User: My target is an Imm8 family immunity protein from Gammaproteobacteria, possibly a single domain of it. Where does my 87-residue minibinder sit on it?

Target: RYITRKVRLKPEVKSYDCIDYDPIDTYKFDDPDDVDFWINFTIGPVDFDGGDNFQVRVATFSNIGRNESPRHCILIDKFSFSQVISKVSEFLSKCEGRDWEEVSIKLSEFMCWEFQDYKPYREE

Starting binder: MKIKKYNLNRPEDREAYKEALKKMVEENPDLKVTESVKVKVVDGDMLMEIVLKKKKSTGKKVFYLKPLNTSAPGFIRPVSGKELGLE

Predicted starting complex, target first:
């Protein structure tokens, strides 16, 4: 039986934004040893425009016990945007899939998808 | 303080919604980076919050969109007035 090479979608960060600390990539924190906040990442397939939004919590151990493992959270000793980006990129390298749905499921294990647990709204 | 809510599934709310977004910008020329102005919007089966904030990095007022019927903790992304149907 021949092994055929399948086309695999690879995710990449298209952009990022943080409403609380702007611009997040150069923001000077008063106390980088004591943070707990969320960053939005727009993540989509390599070579395609656009993507979905995923949010990741970044927290220091001053806020989260070392024996805890909160979902969708990057735990660090001291805030560093370069370390956050490195962690996100490392995870993305493991999230390839045959289509975007498969990739998104993998990403959602690490980050909170913008439509996580969507419950259709109905007015009363 | 109650946040105004617009239901875009009702045609009569669509113009009021557009005017509300325009007034958010016009009535807050001196919006501080620590402040925000919000409205709630229903569109289809999505409930969302549209928030006007001033970006510290650019000094510009930017709309953010946050779905409220998900477990996502933050705002999805900045959106333009054009994307919100203002232009």
């Amino acid at each position: 039986r021949y092994i055929t090479r399948k086309v695999r979608l690879k995710p990449e960060v298209k952009s990022y934004d943080c409403i609380d600390y702007d611009p997040i990539d150069t923001y000077k924190f008063d106390d980088p040893d004591d943070v707990d906040f969320w960053i939005n990442f727009t993540i989509g397939p390599v070579d395609f425009d656009g993507g979905d939004n995923f949010q990741v919590r970044v927290a220091t151990f001053s806020n989260i016990g070392r024996n805890e493992s909160p979902r969708h959270c990057i735990l660090i000793d001291k805030f560093s945007f370069s370390q956050v980006i490195s962690k996100v990129s490392e995870f993305l390298s493991k999230c390839e899939g045959r289509d975007w749905e498969e990739v998104s499921i993998k990403l959602s294990e690490f980050m909170c998808w913008e439509f996580q647990d969507y419950k259709p709204y109905r007015e009363e | 303080m109650k946040i105004k809510k617009y239901n875009l599934n009702r045609p009569e709310d669509r113009e009021a919604y557009k005017e509300a977004l325009k007034k958010m910008v016009e009535e807050n020329p001196d919006l501080k980076v620590t402040e925000s102005v919000k409205v709630k919007v229903v569109d289809g089966d999505m409930l969302m919050e549209i928030v006007l904030k001033k970006k510290k990095s650019t000094g510009k007022k930017v709309f953010y969109l946050k779905p409220l019927n998900t477990s996502a903790p933050g705002f999805i992304r900045p959106v333009s007035g054009k994307e919100l149907g203002l232009e």

Reply: It covers a largely acidic patch around target D17, I19 and D22, a strand carrying N53 to Q55, and a long loop from C112 to E123 that is rich in aromatic residues. Every structure and binding verdict here is computed, not measured. Each variant is compared with the template, the best design so far.

User: Choose one label for P73E: beneficial, detrimental or neutral.

Reply: Neutral, by prediction, so the template stays. Proline and glutamate at this binder loop position both only graze target W38.

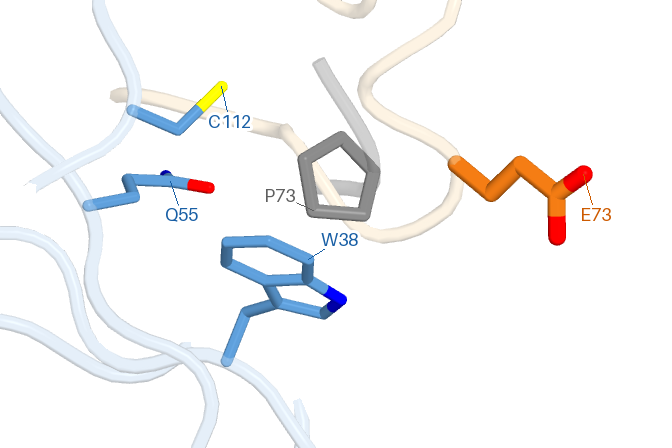
P73E near target W38, Q55 and C112, with the old side chain gray, the new one orange and target residues blue. Only one of the repeated predictions is pictured each time, with dashes for its possible hydrogen bonds; the description keeps to bonds found in a majority of the models.

User: Do S71D and S80P together weaken or strengthen binding?

Reply: They weaken predicted binding. Binder loop residue S71 hydrogen-bonds to target Q116 and D117, while S80, also in a loop, has no lasting contact. The variant has no reliable pose. Aspartate may be repelled by target D117, though the proline could also distort the binder.

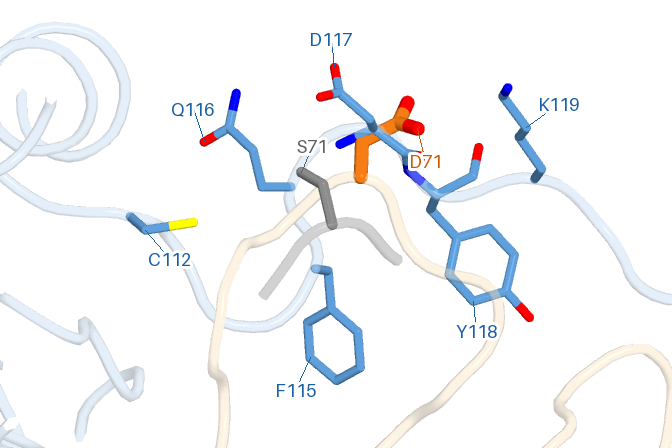
S71D overlaid on the template's pose, near target Q116, D117 and Y118.

User: Can you tell me whether G81D makes a weaker binder?

Reply: Not weaker, just about equivalent in the predictions, and it isn't kept. Neither residue holds a target contact from this loop position.

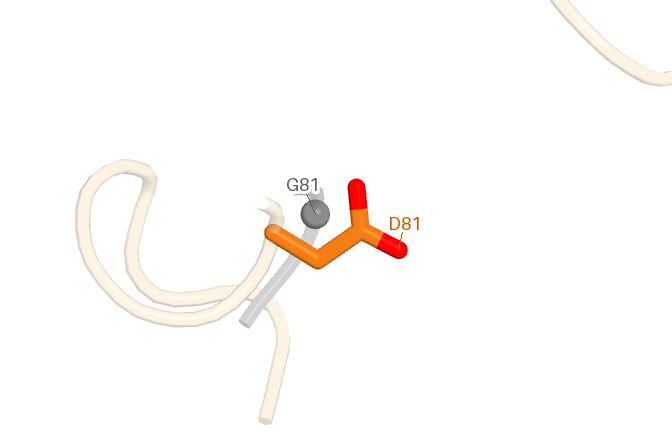
G81D, with the old binder overlaid on the new pose and no target residue nearby.

User: Which label fits M46I with T70A?

Reply: Detrimental, as modelled. Binder M46, on strand 3, and loop residue T70 both rest against target F115 and Y118. Shorter side chains may cover these rings less well, but the variant's placement is uncertain and neither swap is isolated.

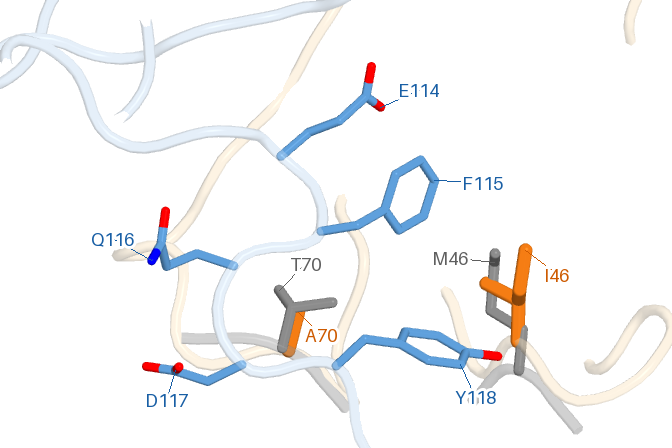
T70A and M46I near target F115, Q116 and Y118.

User: Does Y64N weaken or strengthen binding?

Reply: It is predicted to weaken it. Binder Y64, on strand 4, lies against target I19. A small, polar asparagine probably makes a poor partner for that hydrophobic side chain, although no dependable pose shows this.

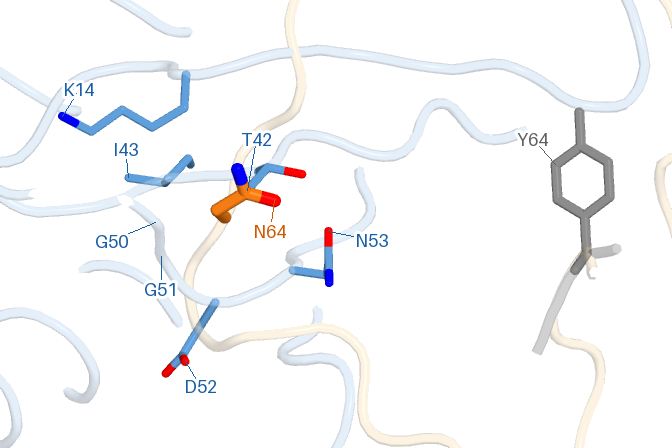
Y64N overlaid on the template's pose, with target K14, T42, D52 and N53.

User: Would V42A with I76M make a weaker binder?

Reply: Yes, a weaker one by prediction. Binder V42, on strand 2, presses against target Y121, and binder loop residue I76 skims target N40 and Q55. Alanine may leave the tyrosine less covered, but with paired swaps and an unsettled pose, the cause stays open.

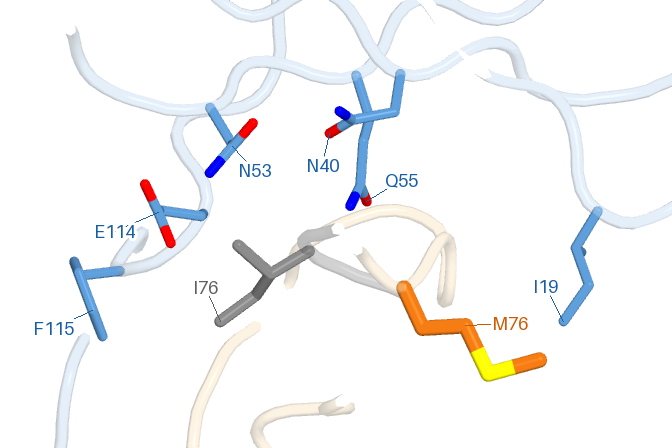
I76M overlaid on the template's pose, near target I19, N40 and Q55.

User: How would you label Y64L?

Reply: Detrimental in the predictions. Leucine is hydrophobic enough to suit target I19, yet the variant finds no trustworthy pose. Since asparagine also falls short, binder position 64 may need tyrosine's reach, flat ring or hydroxyl.

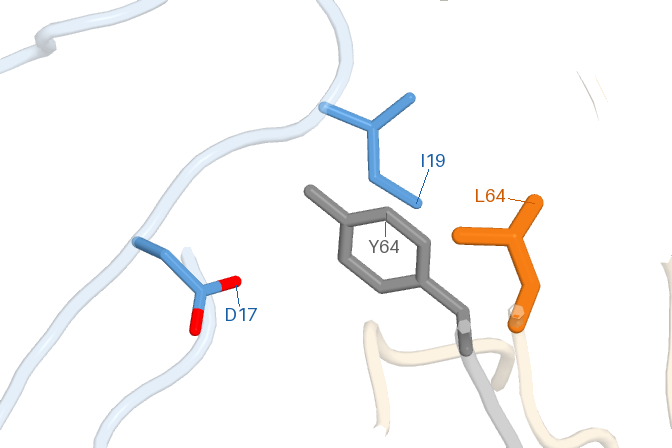
Y64L beside target D17 and I19.

User: Is binding weaker or stronger with A72Y?

Reply: Neither; predicted binding holds about steady. Binder loop residue A72 brushes target C112, W113 and Q116, whereas tyrosine settles against target W38 and C112 and hydrogen-bonds to Q55. The added contacts bring no clear gain, so the swap isn't kept.

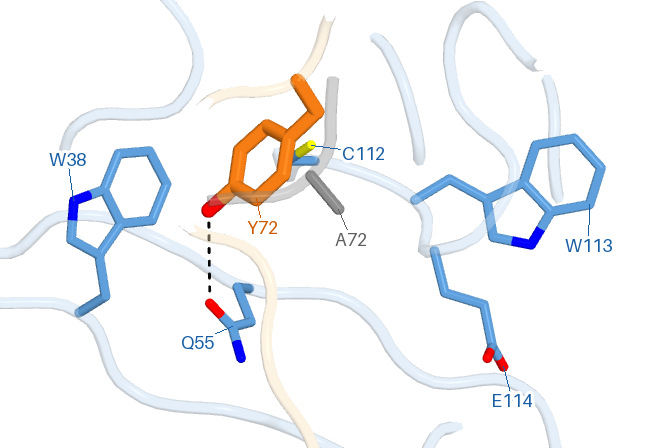
A72Y among target W38, Q55, C112 and W113.

User: I wonder whether N7K with P73F makes a weaker binder.

Reply: Yes, it is computed to be weaker. Binder N7, on strand 1, hydrogen-bonds to target E123, and binder P73 lightly touches target W38. The variant cannot be placed reliably. Lysine may fit poorly despite its suitable charge, or losing proline may loosen the loop.

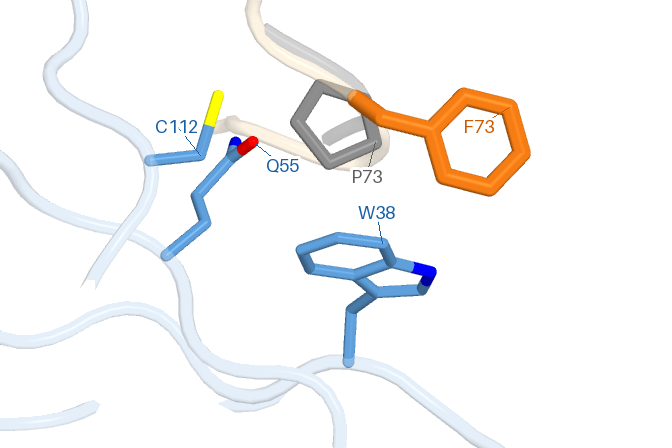
P73F near target W38, Q55 and C112.

User: Pick a label for L47Y with P78N.

Reply: Detrimental, by prediction, so the starting design remains the template. Binder L47, on strand 3, sits against target Y121, and binder loop residue P78 against target D17. Tyrosine could crowd its neighbour, or asparagine could relax the loop, but the pose is too uncertain to tell.

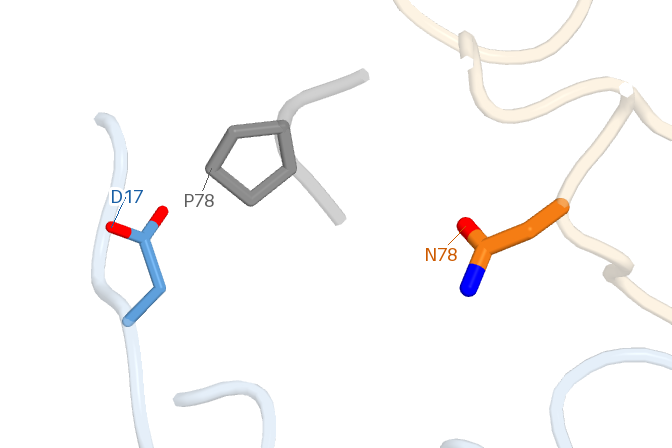
P78N overlaid on the template's pose, beside target D17.

User: Do K53L and S71G together weaken or strengthen binding?

Reply: They strengthen predicted binding greatly, and both enter the template. On strand 3, binder L53 meets target I19 as lysine did, plausibly with a better hydrophobic match. Binder G71 gives up serine's side-chain contacts with target Q116 and D117 but keeps the backbone hydrogen bond to Q116. Binder F75 also gains packing against target C112 and W113, perhaps because glycine lets the loop settle differently. Neither swap can take the credit alone.

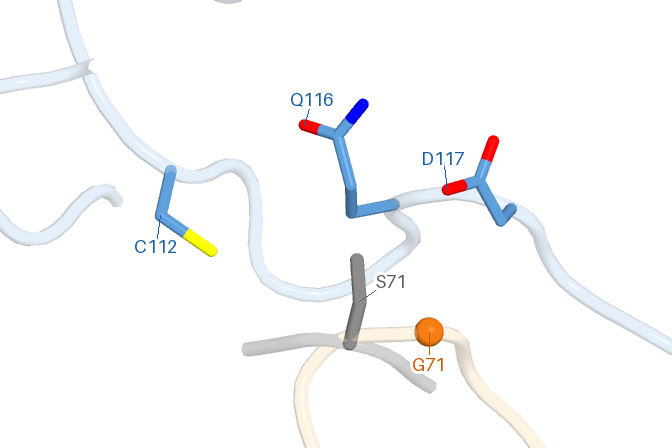
S71G near target C112, Q116 and D117.

User: Does K55R make this a weaker binder?

Reply: Yes, far weaker as modelled. Binder K55, on strand 3, forms salt bridges with target D17 and D22, but arginine keeps only the one to D22. Binder Y64 and M46 also lose hydrogen bonds to target D17 and Y118 respectively, and binder S57 slips off target P23. The charge is unchanged, so lysine's shape seems to matter.

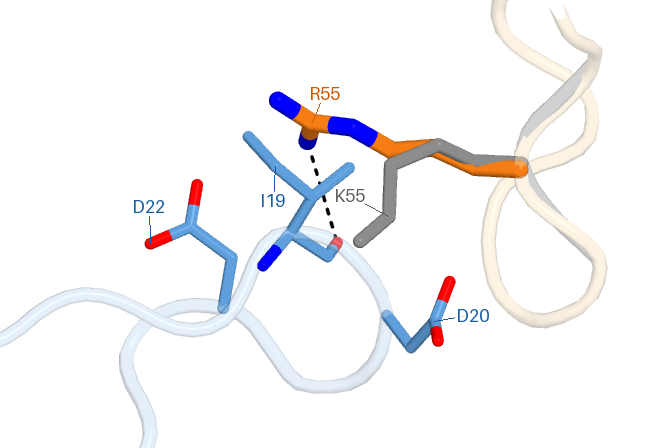
K55R near target I19, D20 and D22, with the old binder overlaid on the new pose.

User: Is G74D beneficial, detrimental or neutral?

Reply: Beneficial in the predictions, and it joins the template. Neither glycine nor aspartate at this binder loop position steadily touches the target, so the contacts don't explain the gain.

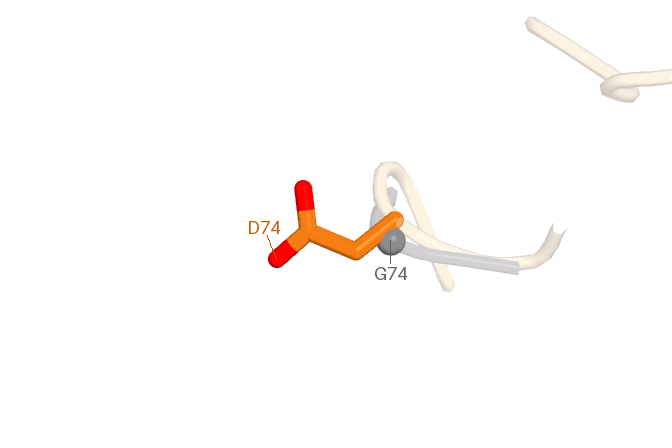
G74D, with no target residue close enough to draw.

User: Do L53K and P78L together strengthen or weaken binding?

Reply: They sharply weaken predicted binding. Binder K53 still meets target I19, but binder L78 only skims target D17, where proline packed. Binder Y64 loses its hydrogen bond and packing with target D17, and binder F75 loses contact with target C112. Either the restored charge or the lost proline could be responsible.

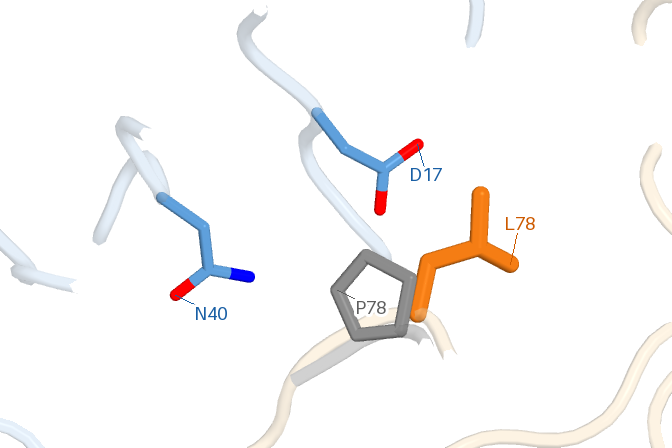
P78L near target D17 and N40.

User: Might L21V make a weaker binder?

Reply: Yes, much weaker by prediction. Neither residue, in the binder's helix 1, has a stable target contact, and the added packing of binder T70 against target Y118 doesn't explain the loss. Valine is shorter and less suited to helices, so it may unsettle the binder's fold.

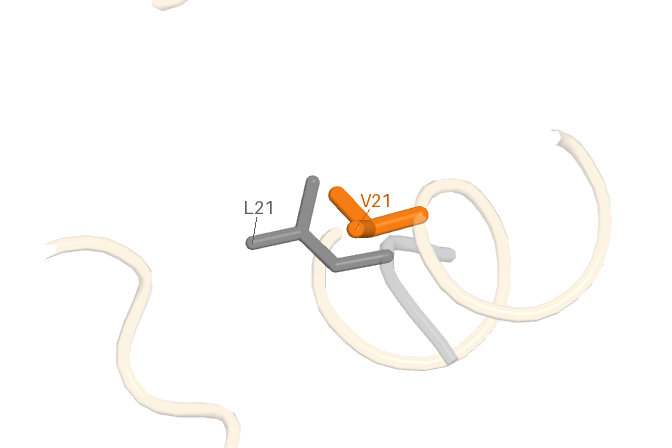
L21V, with no target residue in view.

User: What label does T70Y get?

Reply: Strongly detrimental, as computed. Binder T70 leans on target F115, whereas tyrosine lies against target K119 and makes a backbone hydrogen bond with it. Binder P73 gains contact with target C112, but binder D45, M46 and N69 each lose a hydrogen bond to target Y118. The bulky ring probably disturbs that network.

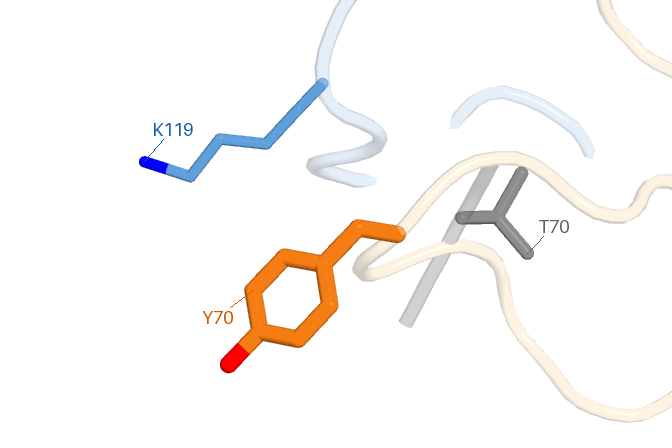
T70Y beside target K119, with the old binder overlaid on the new pose.

User: Which design is best overall?

Reply: The one carrying K53L, S71G and G74D. It is predicted to bind far better than the start, and its interface is modelled with confidence.

Final binder: MKIKKYNLNRPEDREAYKEALKKMVEENPDLKVTESVKVKVVDGDMLMEIVLLKKKSTGKKVFYLKPLNTGAPDFIRPVSGKELGLE

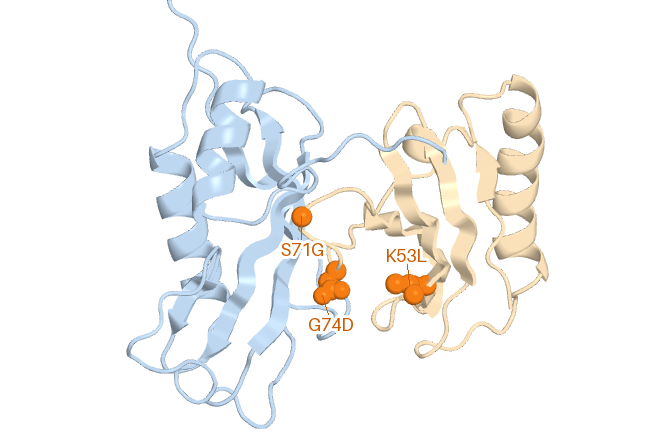
The final complex, with the target pale blue, the binder pale orange and side chains that differ from the start as orange spheres.

User: What does this target want from a binder?

Reply: Around target I19, the predictions favor hydrophobic cover from binder L53, Y64 and I76. Beside it, they favor a lysine at binder position 55 bridging target D17 and D22, with binder S57 hydrogen-bonding to D22 and binder P78 resting on D17.

Along the target's long loop, they favor compact packing from binder V42, M46, L47 and T70 against target F115, Y118 and Y121. Binder D45 and N69 add hydrogen bonds there, and binder K5 and N7 give target E123 polar partners. Binder G71 pairs through its backbone, the ring of binder F75 spans the target's strand and loop, and binder R77 forms a salt bridge with target E114. Several of these roles rest on modelled contacts or paired swaps alone.

Away from the interface, the predictions favor binder L21 and D74. They disfavor asparagine or leucine at binder position 64, arginine at 55, tyrosine at 70, and new contacts that come at the cost of the hydrogen bonds around target Y118.